# Side-chain changes in a minibinder against a Leptospira transcriptional regulator

The target is a transcriptional regulator from Leptospira, possibly a single domain of the full protein.

Target sequence: MSTFSVEKMSREEILQTLHWTMRELGSISVLISQAVADIVGINSSDMESADFLNIHGPMCAGKLAERTGLTSGAVTGMIDRLEKANLAKRVADPKDRRKVLIMPLPDRGQEIGCHFESFGMAVQNTLSQFSDEDLIKFLNICKALVAVSGEELKKLRTKEEKHHKPEEKKFTPKT

The 76-residue minibinder starts as: EIDLSSIAFDFKLKSPDNFKFHLRRFAAADDDDDDDDAKLYREIFIRWMKYYAKRFGGDFDDDEIIEFFKELAKLF

Modelled complex:
Amino acid sequence: MSTFSVEKMSREEILQTLHWTMRELGSISVLISQAVADIVGINSSDMESADFLNIHGPMCAGKLAERTGLTSGAVTGMIDRLEKANLAKRVADPKDRRKVLIMPLPDRGQEIGCHFESFGMAVQNTLSQFSDEDLIKFLNICKALVAVSGEELKKLRTKEEKHHKPEEKKFTPKT
Amino acid sequence: EIDLSSIAFDFKLKSPDNFKFHLRRFAAADDDDDDDDAKLYREIFIRWMKYYAKRFGGDFDDDEIIEFFKELAKLF
């Protein structure tokens, strides 16, 4: 049995290379989102807020501020920009006309999604080159990384909450 | 294959405090024919629900959504 003399990466080199490669992928993903936001004329933060609204459905401005962590004034400005971009609309609450509901307008969201279509197809085509066994291993690794990243995000937001006193804002969830 | 019951159940699971809230507002358009705000709310809710349903391969017309959510709202 013959063996090639090949320079092989140690486990430490593999983990370090994975770390930096994942950071590069994350950085490029942010740049892609920024490029799409520039094409459609909104900032990346507003794109994220519109997506949140599409996922969770209509809500009052106070709940949106609570969920996004924005001040009342910052949320008002964000909602103004989303309306201008046709991503959301203020609608009077028919059960309490003193209240305003922020309703997602998904037609523009589909248009924005078209700008990601080429990227999504390129990723799909790239992944299709791997065996089912490799894809399953990759999926499991990705799920673990998503889980740990979610927990680390919670820790960071807990530090932010302790730095800012909660009594400055008080919002009641709608039912 | 995919029905509105399954889609509404998924919505309820993801946004339970919003689910009841939306049903009550959806029903408000039946209370007063001249309530333009309630009609606008229902119109936008239907457009959003059509978008939401596409996650599951669902494709429903306005009347299907209206009939389903009007009946569902009677339970809450």
């Amino acid at each position: 049995m013959s063996t090639f003399s090949v320079e092989k990466m140690s486990r430490e080199e593999i983990l370090q290379t994975l770390h930096w490669t994942m950071r590069e992928l994350g950085s490029i993903s942010v740049l892609i989102s920024q490029a799409v936001a520039d094409i459609v004329g909104i900032n990346s933060s507003d794109m994220e807020s519109a997506d949140f609204l599409n996922i969770h459905g209509p809500m009052c401005a106070g709940k949106l501020a609570e969920r996004t962590g924005l001040t009342s004034g910052a949320v008002t400005g964000m909602i103004d920009r989303l309306e201008k971009a046709n991503l959301a609309k203020r609608v009077a609450d028919p059960k309490d006309r003193r209240k305003v509901l922020i309703m997602p307008l998904p037609d523009r969201g589909q248009e924005i999604g078209c700008h990601f279509e080429s990227f999504g197809m390129a990723v799909q085509n790239t992944l299709s080159q791997f065996s089912d066994e490799d894809l399953i291993k990759f999926l499991n690794i990705c799920k673990a990384l998503v889980a740990v990243s979610g927990e680390e995000l919670k820790k960071l937001r807990t530090k932010e909450e302790k730095h800012h006193k909660p009594e400055e804002k008080k919002f009641t969830p709608k039912t | 294959e995919i029905d509105l019951s399954s889609i509404a159940f998924d919505f309820k699971l993801k946004s339970p405090d919003n689910f009841k809230f939306h049903l009550r507002r959806f029903a408000a358009a039946d209370d007063d024919d001249d309530d333009d705000d309630a009609k606008l709310y229902r119109e936008i809710f239907i457009r959003w629900m059509k978008y939401y349903a596409k996650r599951f391969g669902g494709d429903f017309d306005d009347d299907e959504i209206i009939e389903f959510f009007k009946e569902l709202a009677k339970l809450f």

The site comprises target residues Asn54 to Pro58 and parts of the stretch from Lys89 to Gln110. Prolines, Val91, Leu101, Met103 and Leu105 provide a nonpolar surface, with Lys95, Arg97 and Asp107 among the charges nearby. All structures and binding effects described here are computed predictions, not laboratory measurements.

Each mutant alters the binder and is compared with the baseline, the best design up to that point.

## D17E and D37T

Together, D17E and D37T are predicted to diminish binding. In the starting binder, Asp17 on helix 2 forms a salt bridge with target Lys63, and Asp37 on helix 3 forms one with target Arg97. Glutamate lengthens the first acid and threonine removes the second charge, but the mutant cannot be placed reliably, so the cause is uncertain.

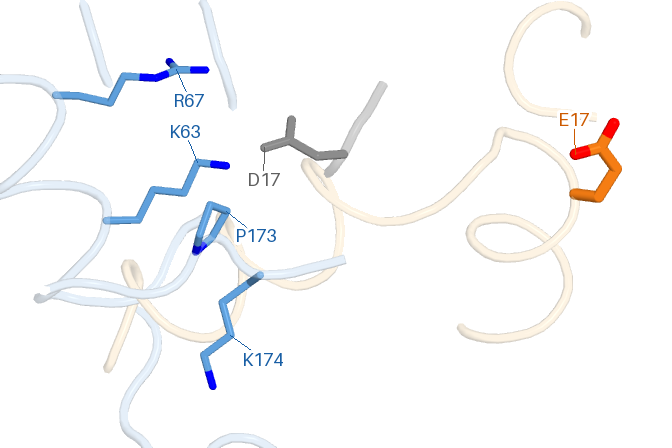
D17E overlaid on the baseline pose, with the old side chain gray, the new one orange and target residues, including Lys63 and Arg67, blue. Here and below, any dashes link polar atoms that lie close in one sampled model; a bond that most other predictions lack is treated as absent in the text.

## R24E and K54N

The combination of R24E and K54N is predicted to boost binding and becomes the baseline. Binder position 24, on helix 2, only grazes target Lys95 before and after, although an acid plausibly suits that positive neighbour better. On helix 3, binder position 54 gives up a faint contact with target Gln110. Elsewhere, binder Ala28, Ala29 and Tyr41 gain packing, while Asp31 loses its salt bridge to target Lys95.

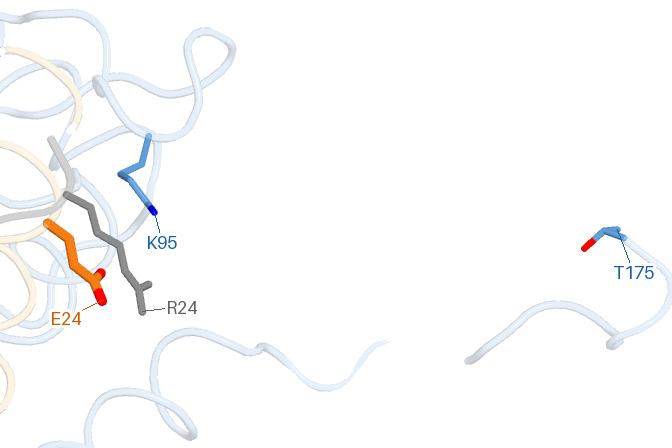
R24E with target Lys95 and Thr175.

## D10A, W48Y and F56L

A mutant carrying D10A, W48Y and F56L is predicted to diminish binding. Binder Trp48, on helix 3, lies against target His56, Gly57, Pro58 and Pro104. Tyrosine retains its hydrogen bond to the target Asn54 backbone but covers only Gly57. Because binder positions 10 and 56 make no lasting target contact, the smaller ring is the likeliest cause.

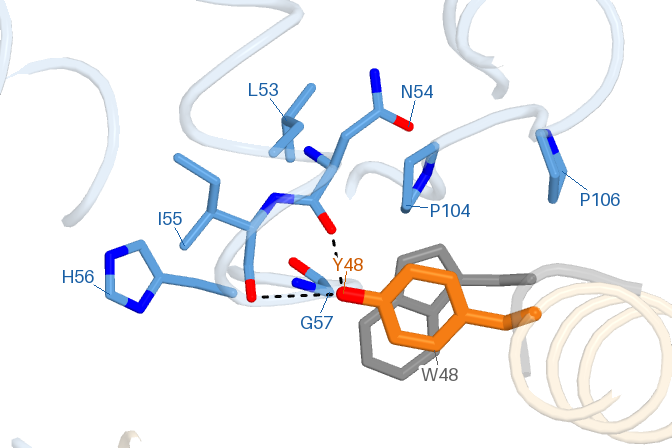
W48Y with target Asn54, His56, Gly57 and Pro104.

## N18G, F21Y and Y41W

Predicted binding diminishes sharply with N18G, F21Y and Y41W, and no dependable arrangement emerges. In the baseline, binder Asn18 hydrogen-bonds to the target His56 backbone, while binder Phe21 and Tyr41 both rest on target Leu101. Glycine may loosen helix 2, and the bulkier aromatics may fit poorly, but these effects cannot be separated.

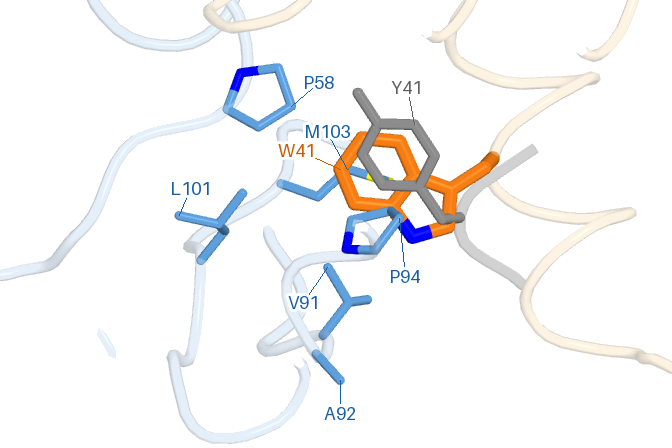
Y41W with target Val91, Pro94, Leu101 and Met103.

## H22L, D30E and F56L

H22L, D30E and F56L are predicted to boost binding, and all are carried forward. On helix 2, binder Leu22 forfeits histidine's hydrogen bond to the target His56 backbone but stays against Pro58, a suitable partner for a nonpolar side chain. Binder Phe21 now reaches that proline too, and Trp48 shifts its hydrogen bond from the backbone of target Asn54 to that of Pro104. Binder positions 30 and 56 have no stable target partner, which points to H22L without isolating it.

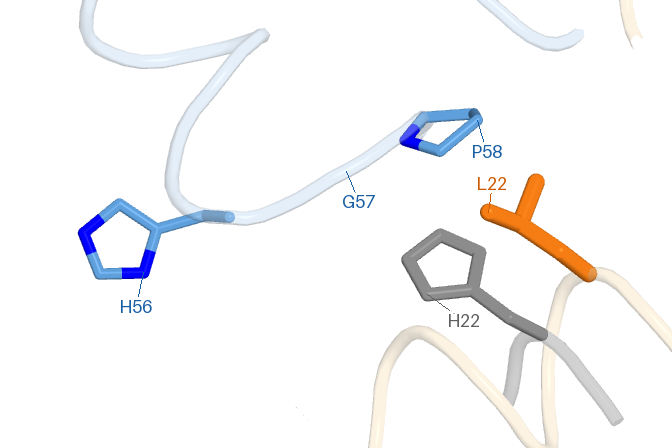
H22L with target His56, Gly57 and Pro58.

## R25K, L40K and R47Q

Combining R25K, L40K and R47Q is predicted to diminish binding greatly, leaving the binder's placement uncertain. Binder Arg25 and Arg47 form baseline salt bridges with target Asp93 and Asp107, respectively, and binder Leu40 leans on target Lys89 and Val91. Glutamine cannot preserve an ion pair, and the new Lys40 might repel target Lys89.

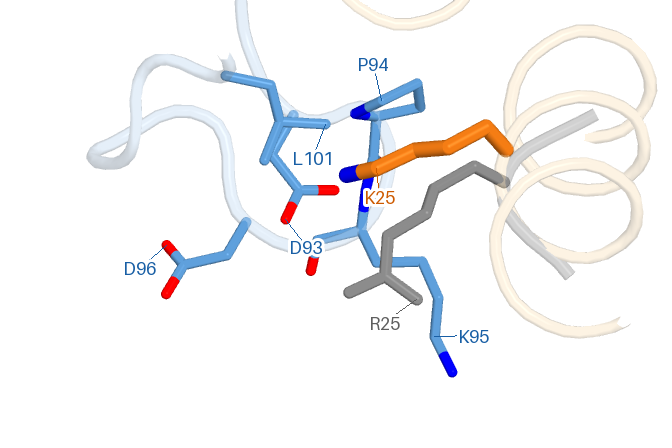
R25K overlaid on the baseline pose, with target Asp93, Pro94 and Lys95.

## E24A, D32L and D35E

The changes E24A, D32L and D35E are predicted to diminish binding markedly. The binder loses salt bridges from Glu24 to target Lys95 and from its loop residues Asp32 and Asp35 to target Arg97. Binder Leu32 settles against target Pro94 and Arg97, apparently without compensating, while binder Glu35 holds no persistent contact despite keeping its charge.

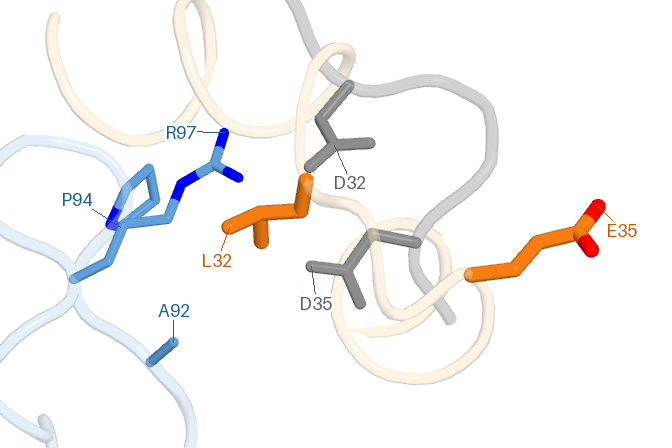
D32L and D35E with target Pro94 and Arg97, the earlier binder overlaid on the new pose.

## E24Q and Y51L

With E24Q and Y51L, predicted binding is strongly diminished, and the complex cannot be modelled with confidence. Glutamine removes the charge that pairs binder Glu24 with target Lys95. Binder Tyr51, on helix 3, covers target Pro106 and Gly109, a surface that may suit a flat ring better than branched leucine.

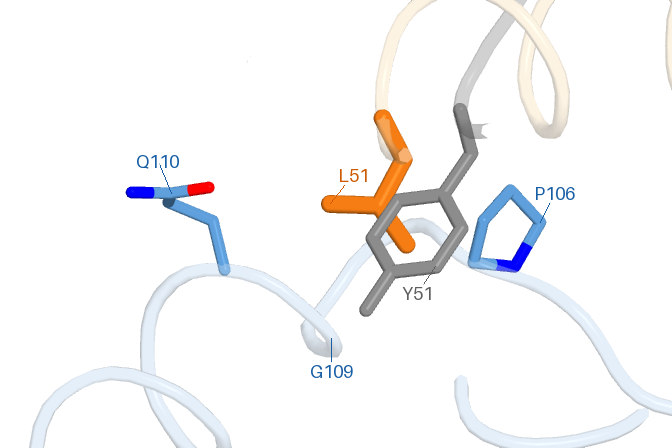
Y51L with target Pro106, Gly109 and Gln110.

## N18L and A38E

Pairing N18L with A38E is predicted to boost binding, making this mutant the baseline. Both original side chains merely brush the target. Binder Leu18 now packs against target Pro104, and its backbone hydrogen-bonds to that of target Gly57. On helix 3, binder Glu38 gains a salt bridge with target Arg97. The gains appear to outweigh the loss of the binder's Glu24 and Arg25 salt bridges and of its Leu22 contact with target Pro58.

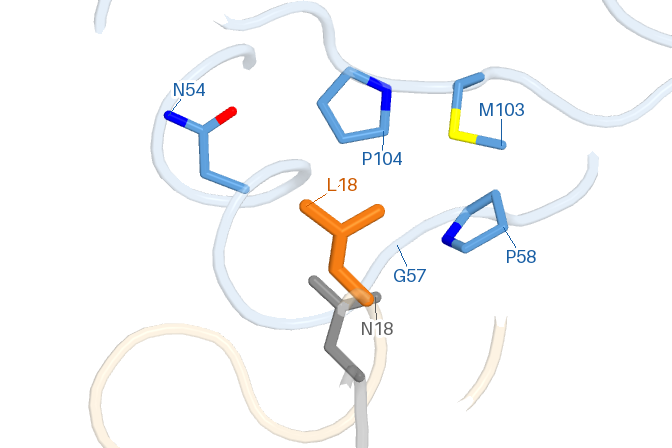
N18L with target Gly57 and Pro104, the earlier binder overlaid on the new pose.

## D17N and D37G

D17N and D37G are jointly predicted to diminish binding. Binder Asn17 adds a hydrogen bond to the target His56 backbone, but binder Leu18 loses its bond to target Gly57. Glycine at binder position 37 removes a salt bridge to target Arg97 and may also destabilize helix 3.

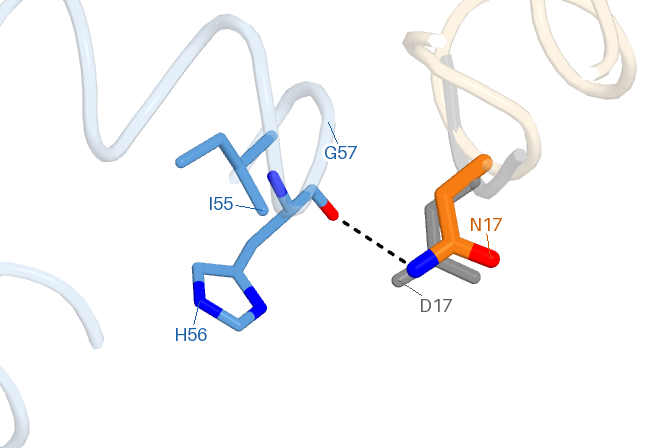
D17N with target Ile55, His56 and Gly57.

## R25T and Y41L

Introducing R25T and Y41L is predicted to diminish binding substantially. Binder Thr25 scarcely reaches target Pro94, on which arginine rests. Binder Leu41 still meets target Val91 and Pro94 but lacks tyrosine's hydrogen bond to the Ala92 backbone. Binder Leu18 also loses its backbone bond, so the harm may extend beyond the shortened side chains.

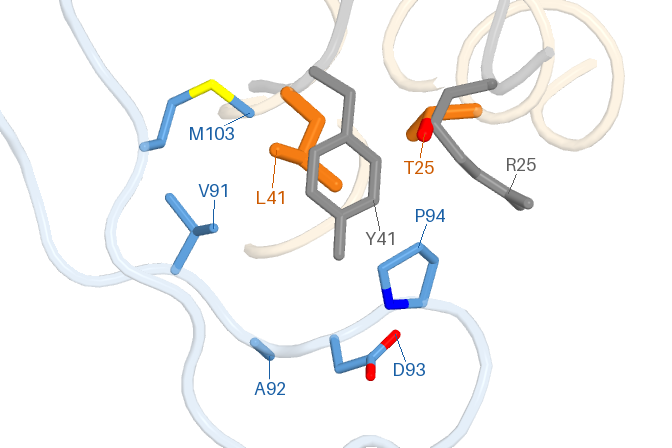
Y41L and R25T with target Val91, Ala92 and Pro94.

## L40F, I44L and R47Q

Binding is predicted to diminish steeply with L40F, I44L and R47Q, all on helix 3. Binder Phe40 adds contact with target Val91, and binder Leu44 trades target Leu105 for Pro106. Salt bridges disappear between binder position 47 and target Asp107, and between binder Glu38 and target Arg97. Lost charge pairing and altered packing could both contribute.

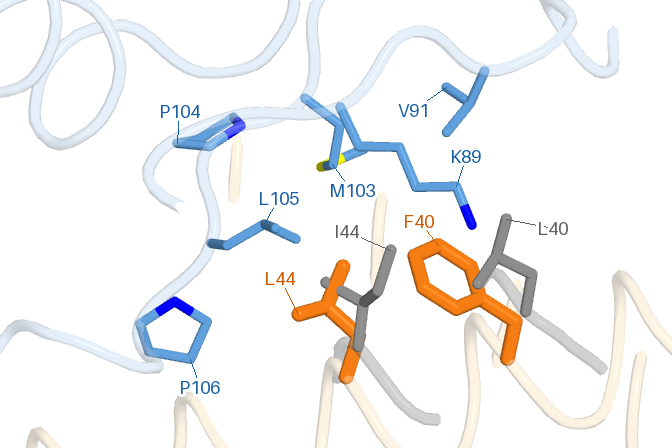
I44L and L40F with target Lys89, Val91, Met103, Leu105 and Pro106.

## S15A, D17K and D37V

The mutant with S15A, D17K and D37V is predicted to diminish binding. Alanine removes the hydrogen bond from binder loop residue Ser15 to the target Asn54 backbone, and valine replaces a salt bridge to target Arg97 with packing. Binder Lys17 remains against target His56, while binder Leu18 loses its backbone bond. The added packing seems a poor substitute for these polar links.

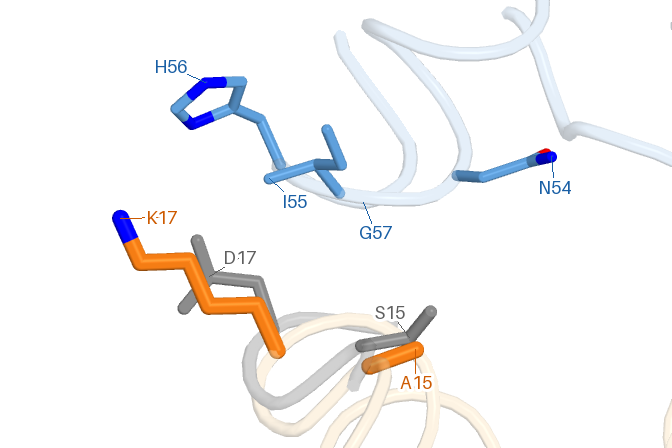
D17K and S15A with target Asn54 and His56.

## L18I and F21M

L18I with F21M is predicted to diminish binding severely, and yields no trustworthy pose. In the baseline, binder Phe21 spans target Pro58, Pro94, Leu101 and Met103, which flexible methionine may cover less well. At binder position 18, isoleucine branches nearer the backbone and could disturb the bond to target Gly57.

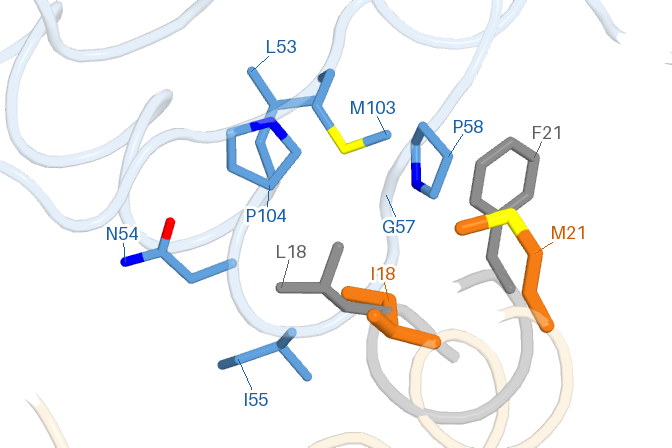
L18I and F21M overlaid on the baseline pose, with target Gly57, Pro58, Met103 and Pro104.

## D17S and I44V

Predicted binding is much diminished by D17S and I44V. Binder Ser17 still touches target His56, and binder Val44 still touches target Met103 and Leu105, so the direct contacts do not explain the result. The smaller side chains may reseat helix 2, since binder Phe21 and Leu22 leave target Met103 and binder Leu18 loses its backbone bond.

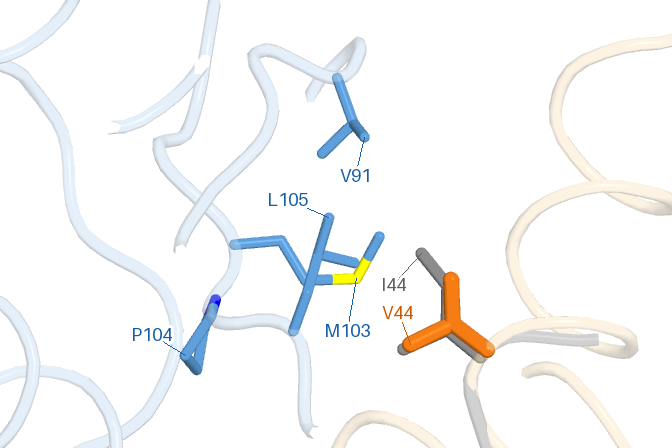
I44V with target Val91, Met103 and Leu105.

## D17Q, Y41F and I44E

Taken together, D17Q, Y41F and I44E are predicted to diminish binding greatly, with no reliable pose to inspect. Glutamine neutralizes the binder acid beside target His56, and phenylalanine lacks the hydroxyl for bonding to target Ala92. Glutamate would put a charge against nonpolar target Met103 and Leu105, probably at a high cost in lost hydration.

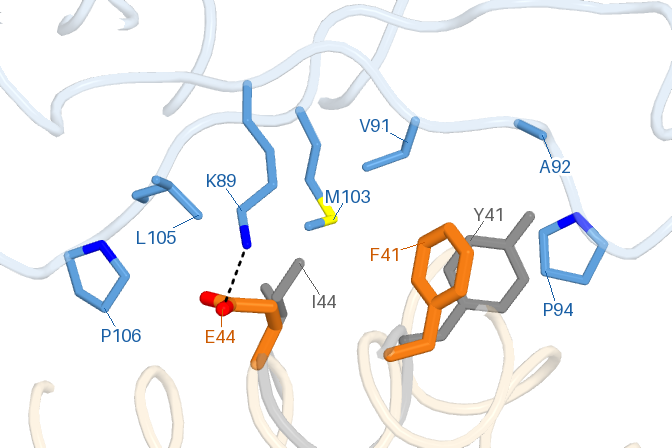
Y41F and I44E with target Ala92, Pro94, Met103 and Leu105.

## The design with N18L, H22L, R24E, D30E, A38E, K54N and F56L

The best design overall is the baseline established by N18L and A38E. It has a confidently modelled interface and is predicted to bind far better than the starting binder.

Final sequence: EIDLSSIAFDFKLKSPDLFKFLLERFAAAEDDDDDDDEKLYREIFIRWMKYYANRLGGDFDDDEIIEFFKELAKLF

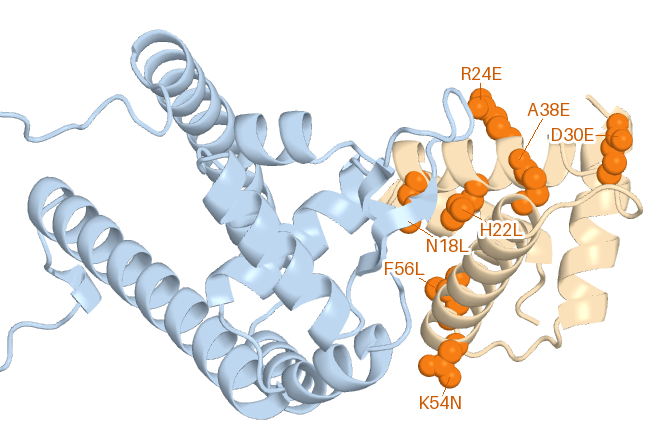
The final complex, with the target pale blue, the binder pale orange and side chains that differ from the start as orange spheres.

Because the changes come in groups, preferences at single positions remain inferences. The predictions favor a nonpolar face across binder helices 2 and 3: Leu18 against target Pro104, binder Phe21, Leu22 and Ile44 around target Met103, and the broad rings of binder Trp48 and Tyr51 on target Pro106. Binder Ser15, Leu18, Tyr41 and Trp48 secure this face with hydrogen bonds to the target backbone.

Around it, the predictions favor acids at binder positions 35, 37 and 38 for target Arg97, binder Arg47 for target Asp107, and the long side chain of binder Arg25 on target Pro94. They disfavor combinations that remove these salt bridges, shrink the interface aromatics, replace binder Ile44 even with a close relative, or put a charge at binder position 40 or 44.